Researcher: The target is a Zn(2+)-responsive transcriptional regulator from Gammaproteobacteria.

Its sequence: MYKIGELAKLSGLTVETLHFYERKGLLVPTARGENLYRMYSKQDLARLRFIQRAKQAGLSIKDILELLTLREHAETASCNDVSNVVGQKLAKVQQQLAELKAFETTLKTLHDACCGGEESARSCSILKALDDAIE

The starting antibody Fv, numbered sequentially along each chain: VH: EVQLVQSGAEVKKPGESLKISCKGSGYTSTYLFIGWVRQMPGKGLEWMGDILVHYDLIYYSEKFKVQVTISADKSISTAYLQWSSLKASDTAMYYCARADQGEVGAYDYWGQGTLVTVSS VL: DIVMTQTPLSLSVTPGQPASISCRSSQSLLQGFGLNSLHWYLQKPGQSPQLLIYEASNRFEGVPDRFSGSGSGTDFTLKISRVEAEDVGVYYCMQDLSNPPTFGQGTKVEIK

Folding the sequences together gives this model.
């Protein structure tokens, strides 16, 4: 079990960020320690890592909370209802992946536009390709 | 339609106990916060605390931590604010408000307020 | 605790004129998802507070477009492009970045 300061250190987040996550219901203390300290578990550390990955994939707080609370809603939801929620998040992640793929292609084209040697950067074929890509 | 309906005005004497209520309707989720806000006569708004209803997880302002108890009964969508021994300085308007983090995430719907008057 | 400072504390406006209210926080309200945890409320005379603007710049449903919010970090502004009689009341900024959430002192808006 961890105090909030230990959890912050292990997750690489600030205590301020963890307090914000508690305000948003993204992080919920597992138990209380001596003197009523909020205590956290290894499952909370895993939850934080999930939150960070989802954030990096472009999901909002609302999206992440909806995923994290699927179990709490399962008693009143059909399997199809749960599938639809997950499907909406999948579509958002697929959109981000497509955008990254498109820009990867752009950067690869610029890199492959070959600029070797000691010439001036003003005449570099990569800069010419960049002008075309922005156009 | 989301509504929060608070219990009616109270006139009390110092030392008496009191429990006021905030009943929500128009939503089914229990994964939301119900907060309590005090407004003393002619003064601004003061956050007292809130409760994440699903887990009965309570957060208090340090100013109010010892003075009041926040609770909820999710089976009837009702949150409570309670004093064990009222003081004259507790005379104020008390509002409840909800924050559904799956929606706006701020206190978006407020109760009508409960006026508590404590006089000797 | 994060201190929220509003200016002015009182504002008397001729109908149809613009109004502007400033809110300054003692620390940055910009959170890790790129949003500011700063909200604006209006309390009309004899009424409960009502949400106007959330996350610095988003109008809540039903709020007229003459209301707008701007700013980031520590400095925020609520603007009313043309003040109407129904806009009379006390305006509060509020942060919910961390516990405890805190309100500004309030800005009373009156019609001349």
């Amino acid at each position: 079990m961890y105090k909030i300061g230990e959890l912050a250190k292990l997750s690489g987040l600030t205590v301020e960020t963890l307090h914000f996550y508690e305000r948003k219901g993204l992080l919920v203390p597992t138990a209380r320690g001596e003197n009523l300290y909020r205590m956290y578990s290894k499952q909370d550390l895993a939850r934080l890592r999930f939150i960070q990955r989802a954030k990096q994939a472009g999901l909002s707080i609302k999206d992440i909370l909806e995923l994290l609370t699927l179990r709490e809603h399962a008693e009143t939801a059909s399997c199809n209802d749960v599938s639809n929620v997950v499907g909406q998040k999948l579509a958002k992640v697929q959109q981000q992946l497509a955008e990254l793929k498109a820009f990867e292609t752009t950067l690869k084209t610029l890199h492959d536009a070959c600029c070797g040697g000691e010439e001036s950067a003003r005449s570099c074929s990569i800069l010419k390709a960049l002008d075309d890509a922005i156009e | 339609e989301v509504q929060l309906v608070q219990s009616g005005a109270e006139v009390k004497k110092p030392g008496e106990s009191l429990k006021i209520s905030c009943k929500g309707s128009g939503y089914t989720s229990t994964y939301l916060f119900i907060g309590w806000v005090r407004q003393m006569p002619g003064k601004g708004l003061e956050w007292m605390g809130d409760i994440l209803v699903h887990y009965d997880l309570i957060y208090y302002s340090e100013k109010f931590k010892v003075q009041v108890t926040i609770s909820a009964d999710k089976s009837i969508s009702t949150a409570y604010l309670q004093w064990s021994s009222l003081k004259a300085s507790d005379t104020a308007m008390y509002y409840c408000a909800r924050a559904d983090q799956g929606e706006v995430g701020a206190y978006d719907y407020w109760g009508q307020g409960t006026l508590v008057t404590v006089s000797s | 605790d994060i201190v929220m400072t509003q200016t002015p504390l009182s504002l008397s406006v001729t109908p149809g004129q613009p109004a502007s209210i400033s809110c300054r926080s003692s620390q940055s309200l910009l959170q890790g998802f790129g949003l500011n945890s700063l909200h604006w409320y209006l309390q009309k005379p004899g009424q409960s507070p009502q949400l106007l603007i959330y996350e610095a710049s988003n109008r809540f449903e039903g709020v007229p477009d003459r209301f707008s919010g701007s700013g980031s970090g520590t400095d925020f502004t609520l603007k009313i492009s043309r003040v109407e009689a129904e806009d009379v009341g006390v305006y509060y900024c509020m942060q919910d970045l961390s516990n405890p959430p805190t309100f500004g002192q309030g800005t009373k808006v009156e019609i001349k």

Modeller: Every structure and binding effect here is computed rather than measured.

Researcher: What does glutamate in place of heavy-chain Gln101, in CDR-H3, do?

Modeller: It is computed to be unfavorable, so glutamine stays. Gln101 lies against target Lys24 and hydrogen-bonds to it. An acid might seem a natural partner for lysine, but the mutant has no reliably predicted pose, so contacts cannot explain the result.

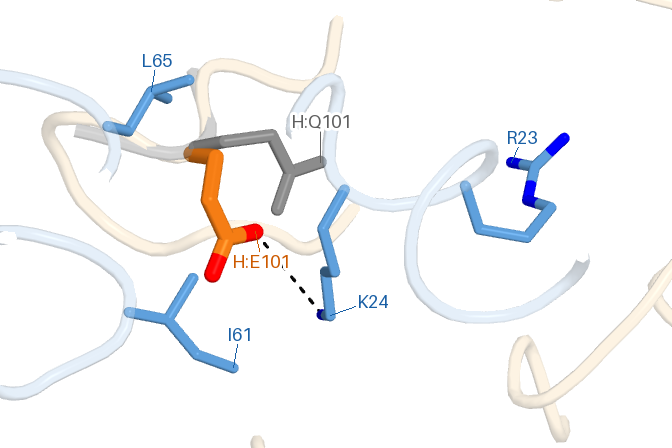
Glutamate (orange) in place of heavy-chain Gln101 (gray), with target Arg23, Lys24, Ile61 and Leu65 in blue. Here and below, any dashes link polar atoms that lie close in one sampled model; the description keeps to bonds found in a majority of the models.

Researcher: And valine in place of heavy-chain Leu57, in CDR-H2?

Modeller: This mutation is computed to be favorable and gives the best design so far. Both side chains rest on target Pro29. The shorter, more rigid valine may suit that nonpolar ring better, though the contact itself is unchanged.

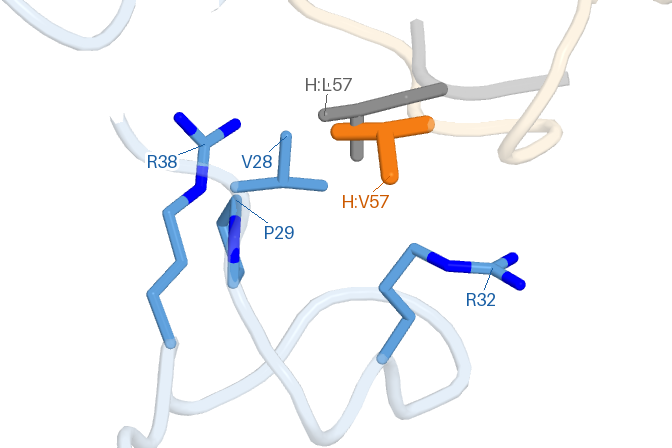
Valine in place of heavy-chain Leu57, near target Val28 and Pro29.

Researcher: What about asparagine in place of light-chain Gln31 and aspartate in place of light-chain Gly32, both in CDR-L1?

Modeller: The pair is computed to be favorable and is carried forward. Asn31 keeps the contact with target Phe20. Glycine offers only a backbone hydrogen bond to target Lys55. Aspartate retains it, adds a salt bridge to that lysine, meets target Thr17 and Tyr21, and hydrogen-bonds to the tyrosine. These additions plausibly help, but neither mutation is tested alone.

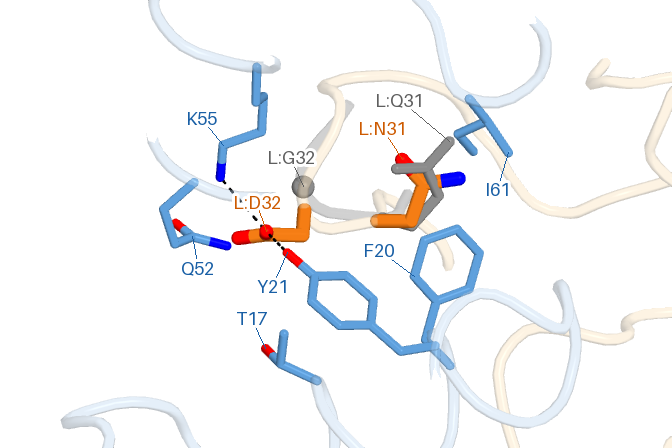
Asparagine and aspartate in place of light-chain Gln31 and Gly32, with target Thr17, Phe20, Tyr21 and Lys55.

Researcher: How do glutamine in place of light-chain Phe33 and glutamate in place of light-chain Pro101 fare?

Modeller: They are computed to be strongly unfavorable and are dropped. Phe33, in CDR-L1, nestles among target Tyr21, Lys55, Ile61 and Ile64, while Pro101, in CDR-L3, rests on target Arg23. Polar replacements probably sacrifice this packing, but the mutant's pose is uncertain and either could be responsible.

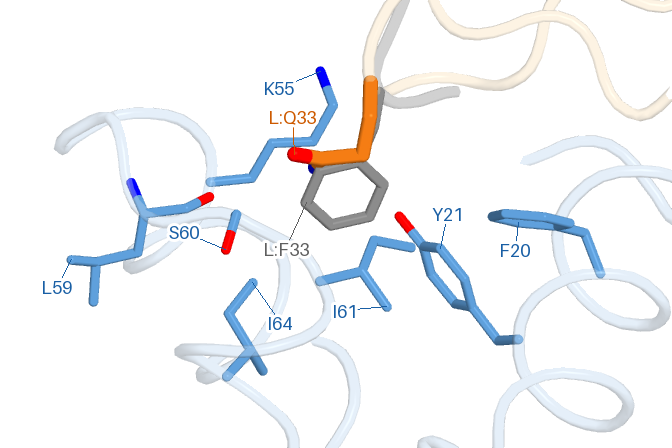
Glutamine in place of light-chain Phe33, with target Tyr21, Lys55, Ile61 and Ile64.

Researcher: What happens with tyrosine in place of light-chain Asp96, in CDR-L3?

Modeller: The effect is computed to be neutral, so aspartate remains. It only grazes target Arg23, whereas tyrosine packs against that arginine and hydrogen-bonds to it. Meanwhile heavy-chain Gln101 loses its hold on target Arg23 and Lys24, so gains and losses may cancel.

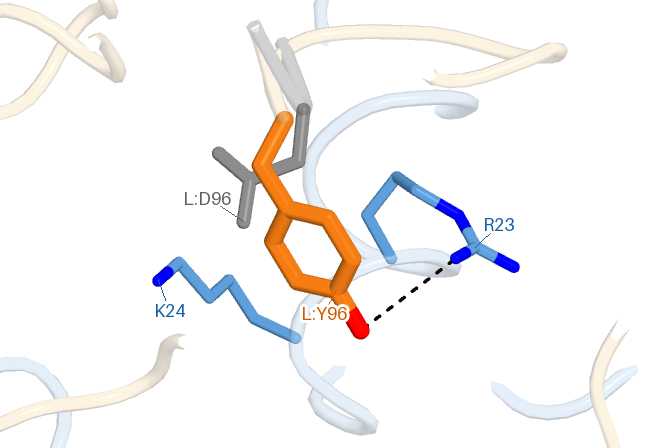
Tyrosine in place of light-chain Asp96, beside target Arg23 and Lys24.

Researcher: And serine in place of heavy-chain Asp50, with tryptophan in place of heavy-chain Gly105?

Modeller: This trial is computed to be unfavorable, and neither is kept. In CDR-H3, tryptophan preserves glycine's backbone hydrogen bond to target Lys24 and adds packing against target Lys24, Ile61 and Leu65. In CDR-H2, however, serine gives up the salt bridge to target Arg23, and heavy-chain Gln101 again loses contacts. The missing charge pair may outweigh the added packing.

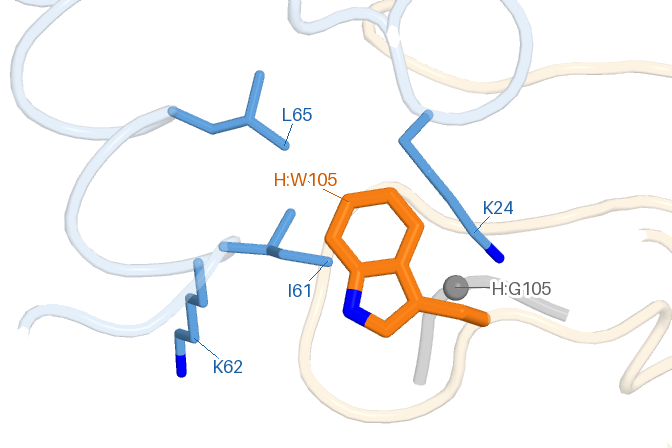
Tryptophan in place of heavy-chain Gly105, with target Lys24, Ile61 and Leu65.

Researcher: What comes of proline in place of heavy-chain Thr30 and leucine in place of heavy-chain Gly102?

Modeller: Together they are computed to be favorable, and both join the best design so far. Glycine, in CDR-H3, hardly reaches target Lys62 and Leu65, while leucine makes a hydrophobic contact with the latter. Proline brushes target Thr69, where threonine has no lasting contact. Neighboring heavy-chain Tyr31 gains hydrogen bonds to target Thr69 and the backbone of target Leu65. Better packing, a stiffer CDR-H1 or both could account for the gain.

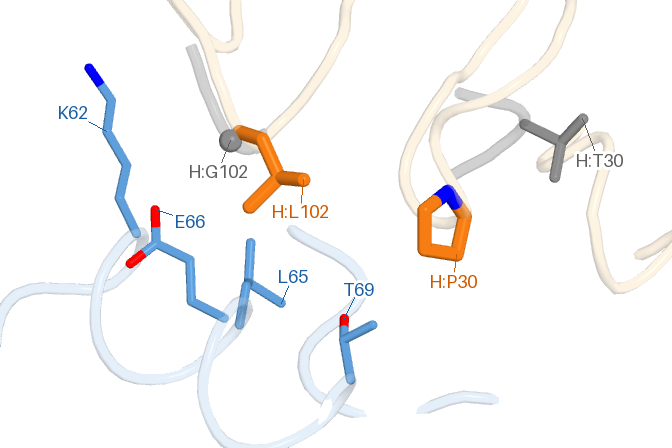
Proline and leucine in place of heavy-chain Thr30 and Gly102, with target Lys62, Leu65 and Thr69.

Researcher: How about alanine in place of heavy-chain Ile58 and aspartate in place of light-chain Leu35?

Modeller: They are computed to be neutral and are left out. Heavy-chain position 58 hydrogen-bonds to target Arg38 through its backbone, which alanine does too. Neither residue at light-chain position 35 engages the target consistently.

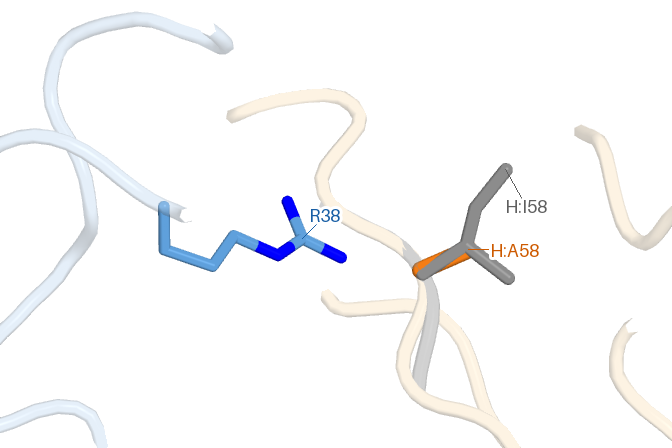
Alanine in place of heavy-chain Ile58, beside target Arg38.

Researcher: And glutamine in place of heavy-chain Tyr59, with tyrosine in place of light-chain Pro101?

Modeller: That combination is computed to be unfavorable and is set aside. Tyr59, in CDR-H2, lies against target Glu22 and Arg38. Glutamine instead contacts target Arg23, as does the new tyrosine, like the proline before it. Heavy-chain Asp50 loses its salt bridge to that arginine, which suggests crowding there.

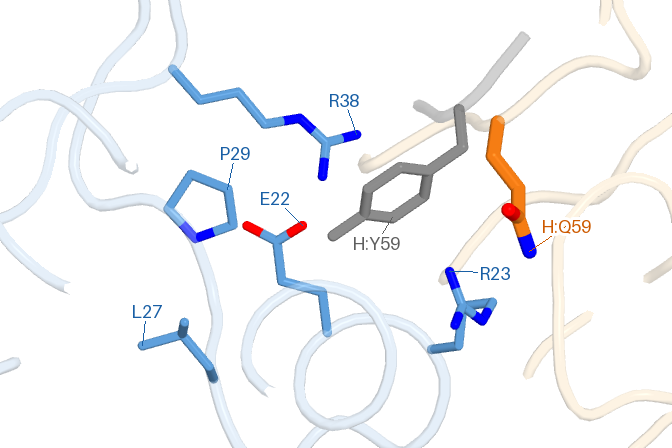
Glutamine in place of heavy-chain Tyr59, with target Glu22, Arg23 and Arg38.

Researcher: What of phenylalanine in place of heavy-chain Tyr31 and glycine in place of light-chain Ser98?

Modeller: The outcome is computed to be neutral, so neither is adopted. Phenylalanine lacks tyrosine's hydrogen bonds but covers target Gly25, Leu65 and Thr69, so the hydroxyl appears dispensable. Serine and glycine, in CDR-L3, both merely skim the surface around target Arg23.

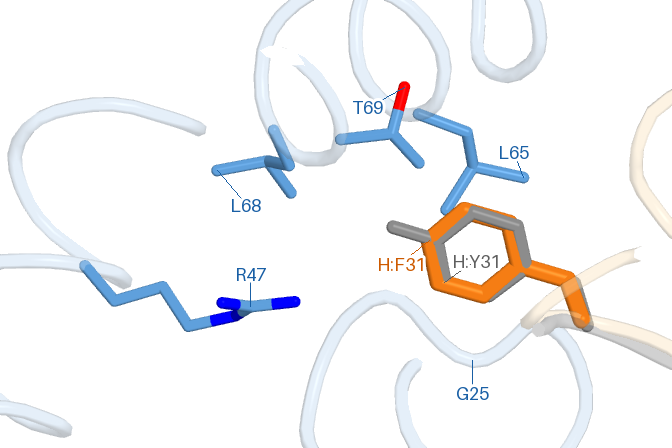
Phenylalanine in place of heavy-chain Tyr31, with target Gly25, Leu65 and Thr69.

Researcher: What do tryptophan in place of heavy-chain Leu102 and glutamine in place of light-chain Pro101 do?

Modeller: Against the best design so far, they are computed to be unfavorable and are discarded. Tryptophan trades leucine's contact with target Leu65 for the charged target residues Lys62 and Glu66. Glutamine scarcely reaches target Arg23, and light-chain Asn99 loses its hydrogen bond there. Either disruption could matter.

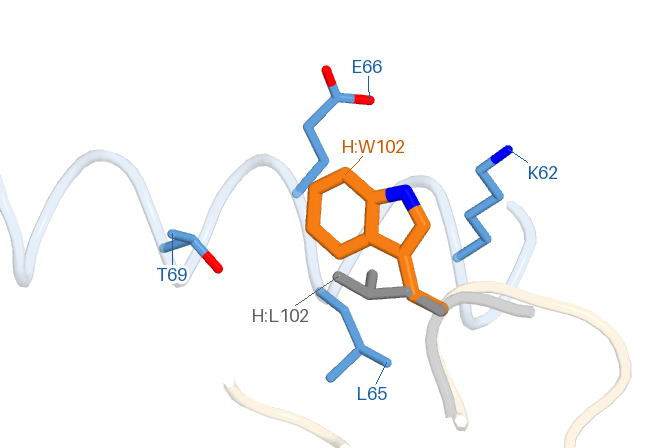
Tryptophan in place of heavy-chain Leu102, with target Lys62, Leu65 and Glu66.

Researcher: And lysine in place of heavy-chain Thr28, with arginine in place of heavy-chain Tyr31?

Modeller: These CDR-H1 mutations are computed to be neutral and are not retained. Position 28 has no stable contact either way. Arginine still lies against target Gly25 and Leu65, exchanging tyrosine's hydrogen bonds for one to that glycine's backbone and a salt bridge with target Glu72. Repulsion from nearby target Arg47 may offset any benefit.

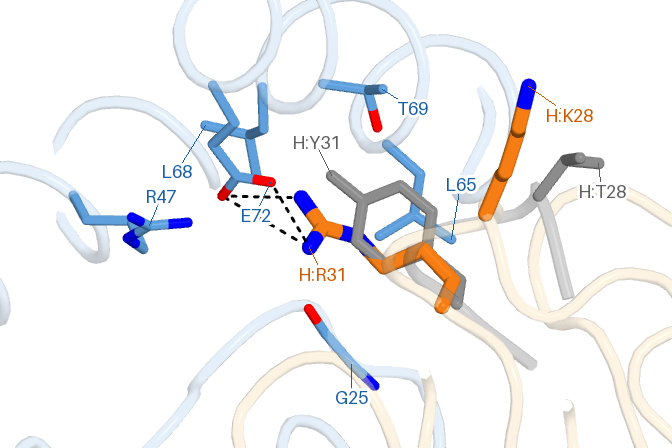
Lysine and arginine in place of heavy-chain Thr28 and Tyr31, with target Gly25, Arg47, Leu65 and Glu72.

Researcher: How does tryptophan in place of heavy-chain Tyr59 fare, with alanine in place of light-chain Ser37?

Modeller: The trial is computed to be neutral, and the best design so far stands. Tryptophan stays on target Glu22 and meets target Pro29 instead of Arg38, so another aromatic seems acceptable. Alanine, in CDR-L1, loses only a glancing contact with target Phe20.

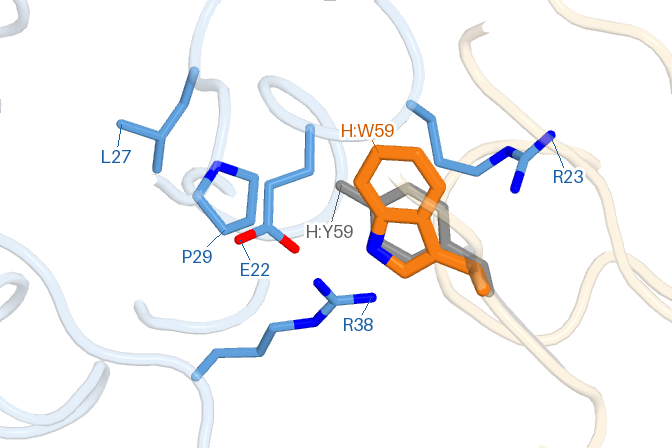
Tryptophan in place of heavy-chain Tyr59, with target Glu22, Pro29 and Arg38.

Researcher: What about leucine in place of light-chain Gln27 and threonine in place of light-chain Asp32?

Modeller: This CDR-L1 pair is computed to be neutral and is not taken up. Leucine loses a hydrogen bond to target Glu16. Threonine forfeits aspartate's packing, hydrogen bond and salt bridge, making just a backbone hydrogen bond to target Lys55. The contacts do not explain why this costs so little, which cautions against crediting the earlier gain to that salt bridge.

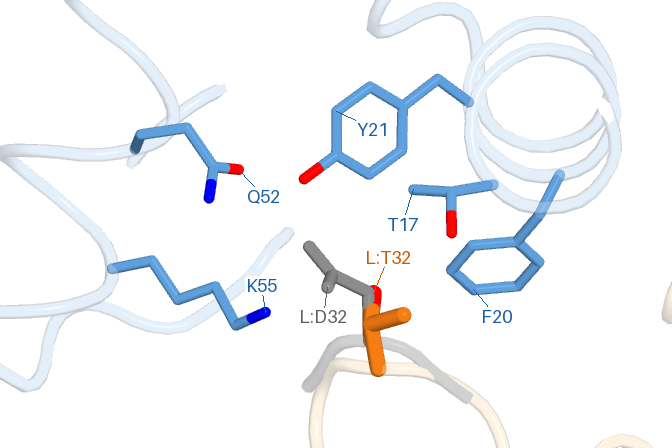
Threonine in place of light-chain Asp32, with target Thr17, Tyr21 and Lys55.

Researcher: And alanine in place of heavy-chain Val57, with threonine in place of heavy-chain Ile58?

Modeller: They are computed to be neutral, so valine and isoleucine stay. Threonine keeps the backbone hydrogen bond to target Arg38. Alanine leaves target Pro29 and only brushes target Val28. Since leucine reaches that proline yet ranks below valine, modest size may matter more here than the contact.

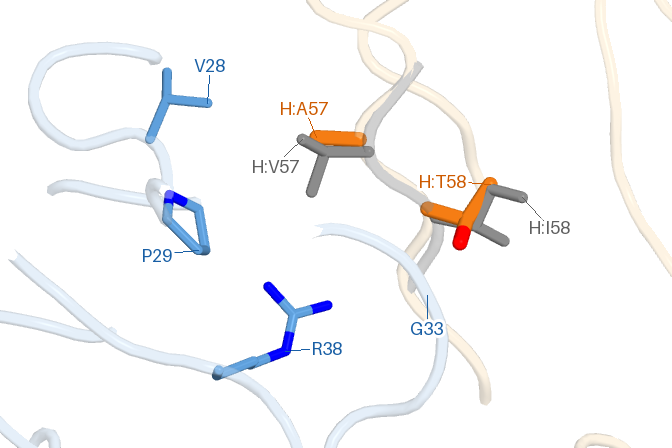
Alanine and threonine in place of heavy-chain Val57 and Ile58, with target Val28, Pro29 and Arg38.

Researcher: Which design ranks highest overall?

Modeller: The one carrying heavy-chain Pro30, Val57 and Leu102 with light-chain Asn31 and Asp32. It is computed to be far more favorable than the start, and its interface is predicted with confidence.

Its sequence: VH: EVQLVQSGAEVKKPGESLKISCKGSGYTSPYLFIGWVRQMPGKGLEWMGDILVHYDVIYYSEKFKVQVTISADKSISTAYLQWSSLKASDTAMYYCARADQLEVGAYDYWGQGTLVTVSS VL: DIVMTQTPLSLSVTPGQPASISCRSSQSLLNDFGLNSLHWYLQKPGQSPQLLIYEASNRFEGVPDRFSGSGSGTDFTLKISRVEAEDVGVYYCMQDLSNPPTFGQGTKVEIK

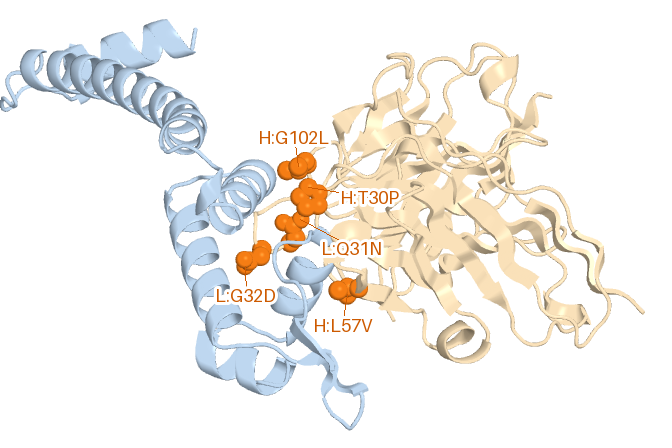
The whole final complex, with the target pale blue, the binder pale orange and side chains that differ from the start as orange spheres.

Researcher: What does this target want from a binder?

Modeller: The predictions favor an acid at heavy-chain position 50 to pair with target Arg23, with heavy-chain Phe33 and light-chain Asn99 and Pro101 around it. They also favor nonpolar packing on the target's helices: an aromatic at light-chain position 33 against target Tyr21, Ile61 and Ile64, and leucine at heavy-chain position 102 against target Leu65. Heavy-chain position 59 appears to suit an aromatic, position 31 a large side chain and position 57 a small one. Light-chain Asn31 and Asp32 are favored together, though the charge seems optional.

The predictions argue against glutamate at heavy-chain position 101. They also suggest avoiding a polar residue at light-chain position 33, replacement of light-chain Pro101 and anything that breaks the salt bridge to target Arg23, though that evidence comes from paired mutations. Extra contacts alone do not ensure better predicted binding.